# Fitting a helical minibinder to a DsrE/DsrF-like protein

An arginine reaches out from a strand of the target, a DsrE/DsrF-like family protein from Thermodesulfobacteriales, placing a positive charge beside a largely hydrophobic patch. A 68-residue minibinder lays two helices across this site.

Target sequence: MALKLLLHVPDAARYKVALNMGINFLKTRKEGETLTARVLVNAQGITVLLEDDSQADEKRKLFMELGGEIYFCENAMKAFDVPKEKVPAGCFTVPAGIRALVEWQEEGFRYVRA

Starting binder: MEDLEEMTIEELKELAIKMMYELDEKFAEMVENGFNGGLFKEFAKLYEKFEKILEVKEEKKAEAAAEQ

This is the structural model for those sequences.
Amino acid sequence: MALKLLLHVPDAARYKVALNMGINFLKTRKEGETLTARVLVNAQGITVLLEDDSQADEKRKLFMELGGEIYFCENAMKAFDVPKEKVPAGCFTVPAGIRALVEWQEEGFRYVRA
Amino acid sequence: MEDLEEMTIEELKELAIKMMYELDEKFAEMVENGFNGGLFKEFAKLYEKFEKILEVKEEKKAEAAAEQ
């Protein structure tokens, strides 16, 4: 059985909660299951890249260690003047977050607004 | 039709951020109430305008950097 989770973070205040949701989801993997979890950060949520938050960094690293993927919207980064160098190692960007949100649901990802 | 070329980098940034909040609000409405063709068309038009604003802003930033 394969389950695909898409966690949407348009608000920076929800970033750590989204990471916790992703961590908890990935930890439920049973023998023979394939679990995929993607976090997509856009809109005002992009400002997490400018924050110095060790708890968020710890949760991000754990989420990624469990196989989770984190994507940041390039258009949001442009709007908030966030340099691409602020994207953590191992994380990804997409040109337009809204397009990714639609395309991934067409691929079978279940949408959750964090 | 706004004349984006006459706006400053800071004015374009403020406009882009304002439009991002409007787009997020519309996206949330579509998720909550279901997608329909009219609402999606409005969203798509707003998003295209938002991308144009960002394009002009980034061009102005590049021009300013080249002049230093």

All structures and outcomes here are computed, and nothing has been measured in a laboratory. Each round changes binder residues in the running best, initially the starting binder, and only improvements carry forward.

## Helix 1 and its neighbours

Round 1. What do D24E and A28E in helix 1 do alongside F35L in the loop?

Prediction: The variant scores about level with the running best. E24 trades aspartate's contacts with target P10 and R113 for a hydrogen bond to target N42 and packing on A43. E28 takes over the salt bridge to R113, so gains may offset losses. Neither loop residue holds a contact.

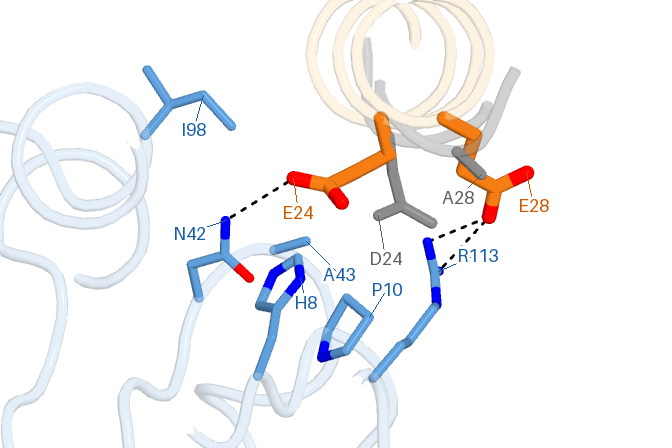
D24E and A28E near target P10, N42, A43 and R113, with old side chains gray, new ones orange and target residues blue. Here and below, any dashes link polar atoms that lie close in one sampled model; the text goes by what most predictions agree on, which may be fewer bonds.

Round 2. How does A16L in helix 1 fare?

Prediction: It scores far below the running best. Alanine only grazes target A79, and with leucine the binder cannot be placed reliably. The gap is probably too narrow for a larger side chain.

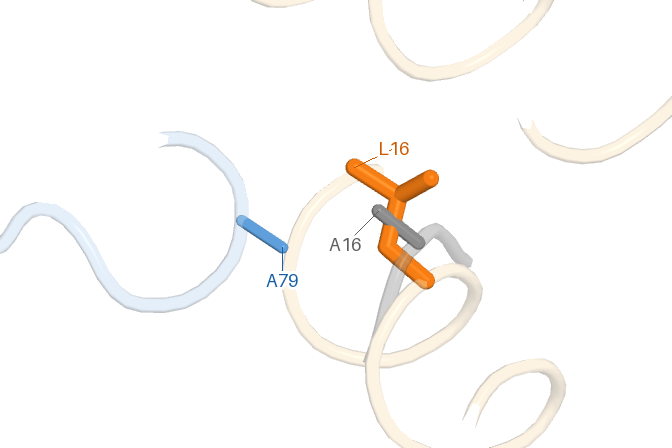
A16L beside target A79.

Round 3. What follows from Y21I and A28V, with Y47F in helix 2?

Prediction: By the model, binding is far less likely. Position 21 loses most of its packing on target Q44, while 28 still only brushes target R113. F47, lacking the hydroxyl, keeps target I98 but loses A96 and the hydrogen bond to N75. No single loss can be blamed.

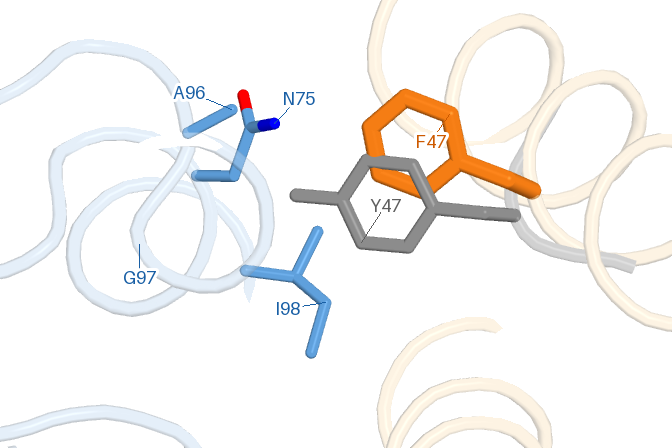
Y47F near target N75, A96 and I98.

Round 4. And D24F, A28Q and Y47I together?

Prediction: This design falls far below the running best, with no dependable bound arrangement. It removes both the carboxylate paired with target R113 and the hydroxyl bonded to target N75, and either could contribute.

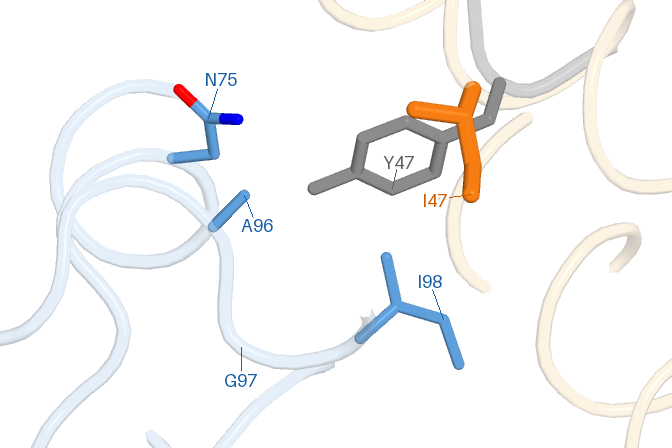
Y47I overlaid on the earlier pose, near target N75, A96 and I98.

## The hydrophobic patch and its flanks

Round 5. What happens with F27R in helix 1, plus K57E and E58H in helix 2?

Prediction: The model finds binding much less likely and settles on no clear placement. F27 normally nestles among target H8, I98, L101 and Y111, where a charge is probably costly to bury. K57E turns a salt bridge with target D81 into potential repulsion, though E58H removes a like charge nearby.

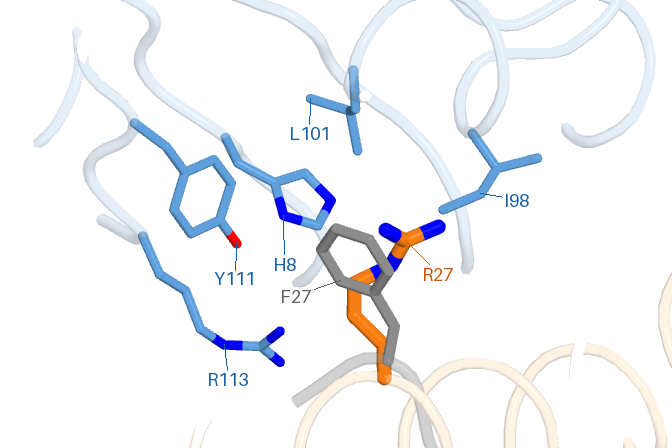
F27R overlaid on the earlier pose, among target H8, I98, L101 and Y111.

Round 6. How do M20S in helix 1, F35L in the loop and F50Y in helix 2 fare?

Prediction: They score above the running best and carry forward. Serine gives up most of methionine's packing on target A43, A76 and F80. Y50 keeps target A79 but leaves N75, L35 holds no contact, and binder A16 now rests against A79. A smaller residue 20 may let the helix settle closer, though no change is isolated.

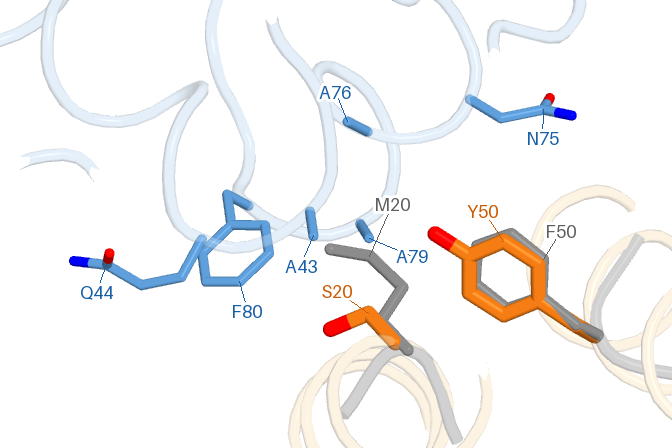
M20S and F50Y near target A43, N75, A76, A79 and F80.

Round 7. What about D3N near the N-terminus, with F40K and A44F in helix 2?

Prediction: More likely to bind by the model, this becomes the running best. None of these positions previously holds a contact, and N3 still has none. K40 now forms a salt bridge with target E106, F44 covers target I98, R99 and V102, and binder L35 reaches target Q105. The broader interface plausibly explains the gain.

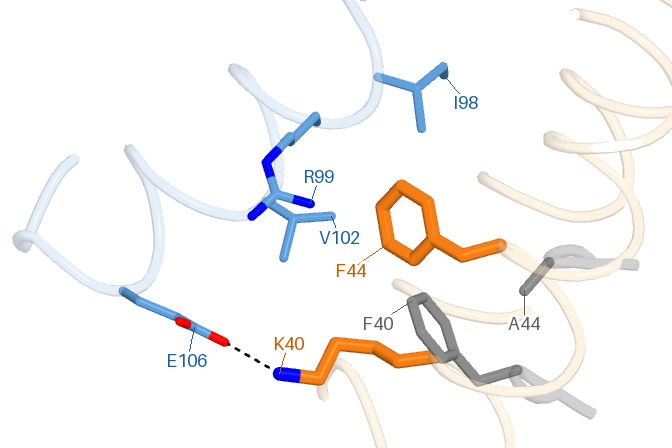
A44F and F40K facing target I98, R99, V102 and E106.

## Around target A79, F80 and D81

Round 8. Where do F44Y, L54I and K61E, all in helix 2, leave the design?

Prediction: Far below the running best, and without a reliable placement. Y44 adds a hydroxyl near hydrophobic target I98 and V102. I54 reshapes a side chain that lay against target N75, K78 and A79, and E61 replaces a salt bridge partner of target D81 with a like charge. Any of these could hurt.

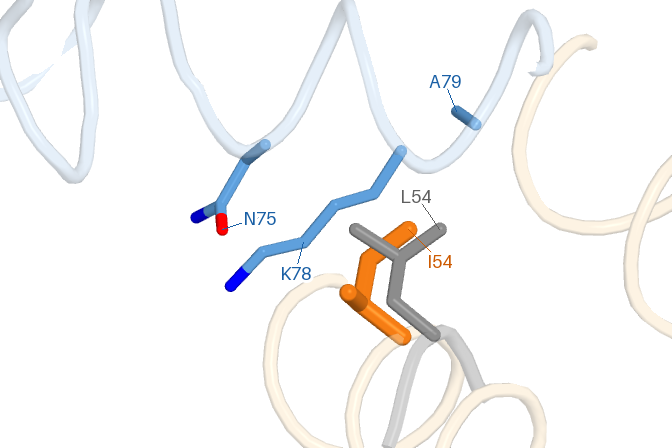
L54I beside target N75, K78 and A79.

Round 9. What does I17G in helix 1 do?

Prediction: Modelled binding becomes far less likely. Glycine loses isoleucine's packing on target F80, and binder K13, Y21 and L54 lose theirs on target D81, Q44 and K78, respectively. I17 seems to brace this region, and glycine may also loosen the helix.

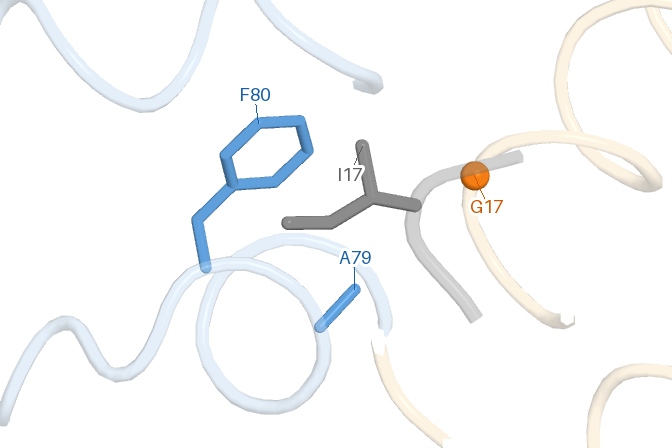
I17G beside target A79 and F80.

## Around target R113 and I98

Round 10. How does A28E fare alone?

Prediction: It scores about the same as the running best and is not kept. Where alanine skims target R113, glutamate packs against it and forms a salt bridge. Binder D24 already pairs with that arginine, so a second acid may add little.

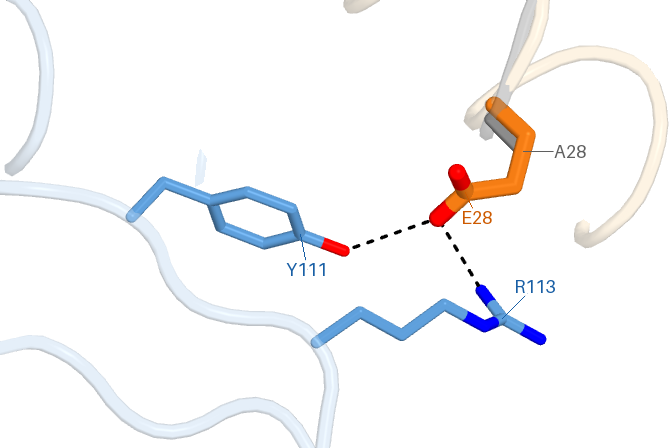
A28E near target Y111 and R113.

Round 11. What is the effect of F43L in helix 2?

Prediction: The variant scores above the running best and replaces it. Both side chains touch target I98, but binder Y47 now gains packing on target N75. The smaller leucine perhaps lets helix 2 seat better while preserving the hydrophobic contact.

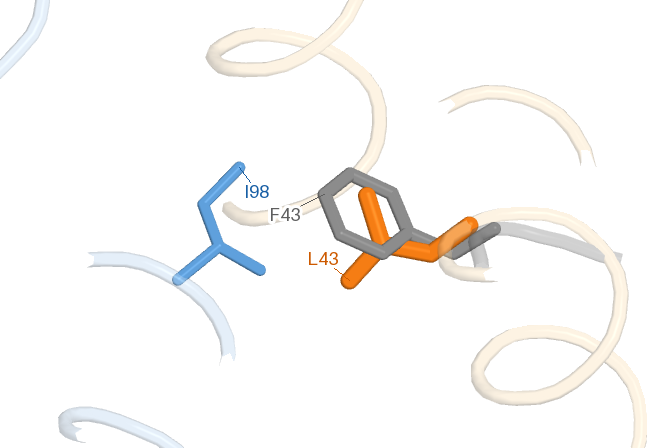
F43L beside target I98.

Round 12. What comes of F27V and V31F in helix 1, with E51Y in helix 2?

Prediction: The combination is much less likely to bind, by the model, and its position is uncertain. Valine probably underfills the space between target H8, I98, L101 and Y111, while F31 may crowd Y111. E51Y also removes the carboxylate that hydrogen bonds to target N75.

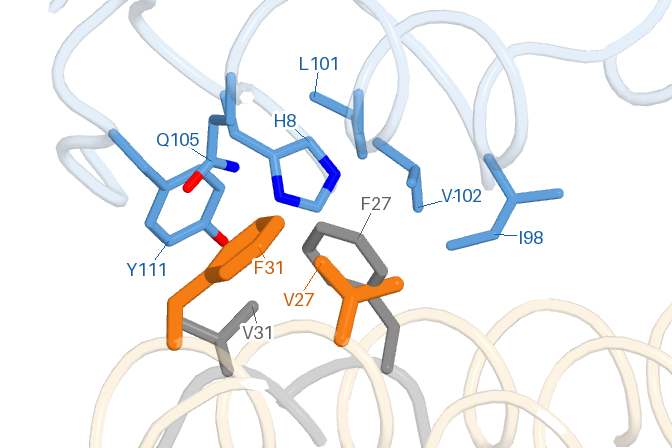
F27V and V31F near target H8, I98, L101 and Y111.

Round 13. And D24L by itself?

Prediction: It lands far below the running best, with no trustworthy complex. Aspartate lies against target P10 and pairs with R113, a pairing leucine cannot make. Since glutamate is tolerated in round 1 and the phenylalanine variant fares poorly in round 4, this position appears to favor an acid.

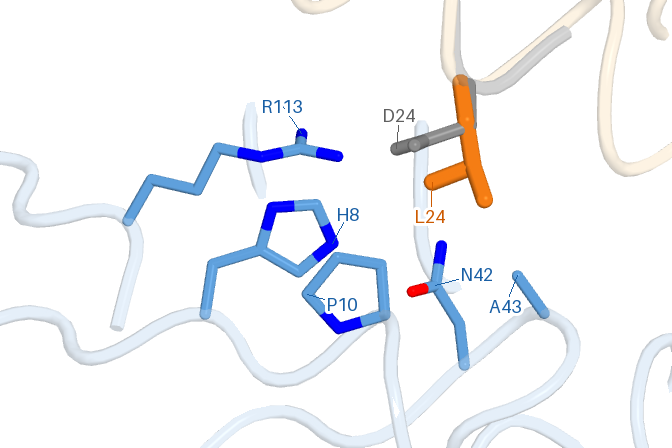
D24L overlaid on the earlier pose, near target P10 and R113.

## Helix 2 and its neighbours

Round 14. How do A16M, L43K and L54K fare together?

Prediction: They score far below the running best, and the binder finds no convincing position. Methionine may overcrowd target A79, as leucine seems to in round 2. The lysines put charges where leucines met target I98 and the N75, K78 and A79 surface, and K54 may repel target K78.

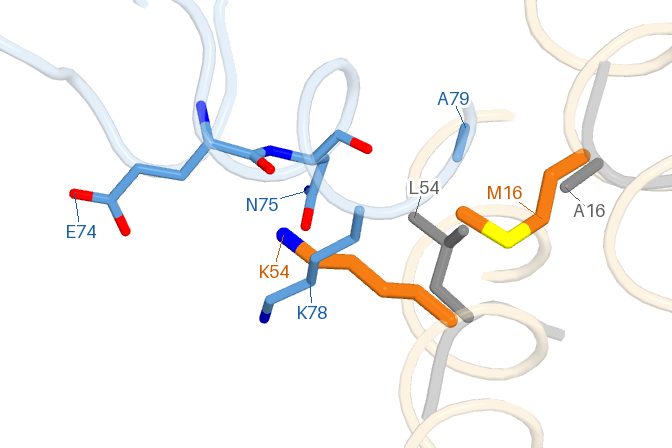
L54K and A16M overlaid on the earlier pose, near target N75, K78 and A79.

Round 15. What happens with A28E and M30A in helix 1, plus Y47L in helix 2?

Prediction: The model rates binding more likely, and all three carry forward. E28 bridges to target R113. A30 releases target V102, which binder F27 now reaches. L47 keeps target A96 but gives up I98 and N75, including the hydrogen bond, while binder Y50 picks up N75. Binder Y21 and D24 lose packing on target Q44 and P10. Since A28E alone is neutral earlier, repacking around the smaller residues may supply the gain.

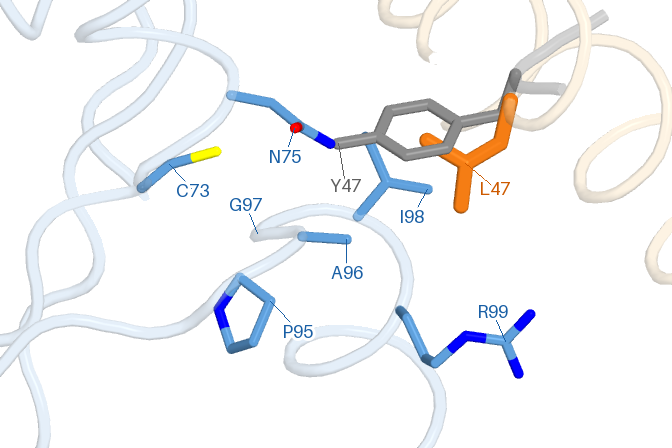
Y47L near target N75, A96 and I98.

Round 16. What do A16L, F44W and E51D do?

Prediction: The design drops far below the running best and cannot be placed with confidence. A16L, harmful alone in round 2, may be enough to explain this. Tryptophan could also crowd target R99 and V102, and the shorter aspartate may not reach target N75.

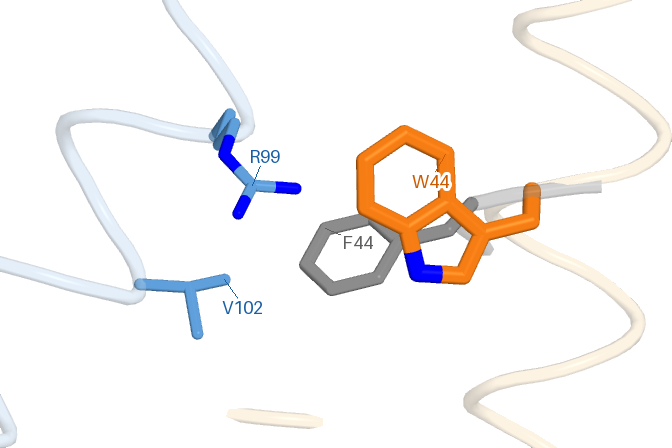
F44W beside target R99 and V102.

## The whole interface

The best design comes from round 15 and scores far above the start, with a confidently predicted interface. It carries D3N, M20S, A28E, M30A, F35L, F40K, F43L, A44F, Y47L and F50Y.

Final binder: MENLEEMTIEELKELAIKMSYELDEKFEEAVENGLNGGLKKELFKLLEKYEKILEVKEEKKAEAAAEQ

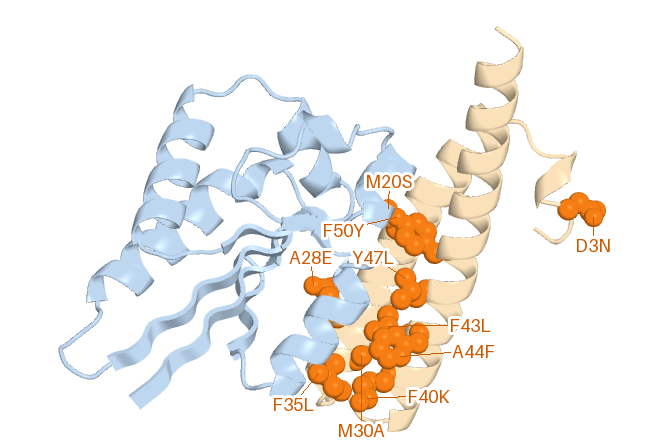
The final complex, with the target pale blue, the binder pale orange and side chains that differ from the start as orange spheres.

The predictions favor a hydrophobic centre, with binder F27, V31, L43 and F44 covering the patch formed by target I98, L101, V102 and Y111, and binder L47 on target A96. Around target A79 and F80, they favor a small residue at binder position 16 and packing from I17, Y50 and L54, with binder E51 hydrogen bonding to target N75.

Complementary charges line the rim: an acid at binder position 24, and optionally 28, for target R113, lysine at 40 for target E106, and lysines at 13, 57 and 61 for target D81.

The clearest predicted liabilities are bulk at 16, glycine at 17 and a hydrophobic residue at 24. Charges at 27, 43 or 54 and acids at 57 or 61 also look unfavorable, though that evidence comes only from combined changes.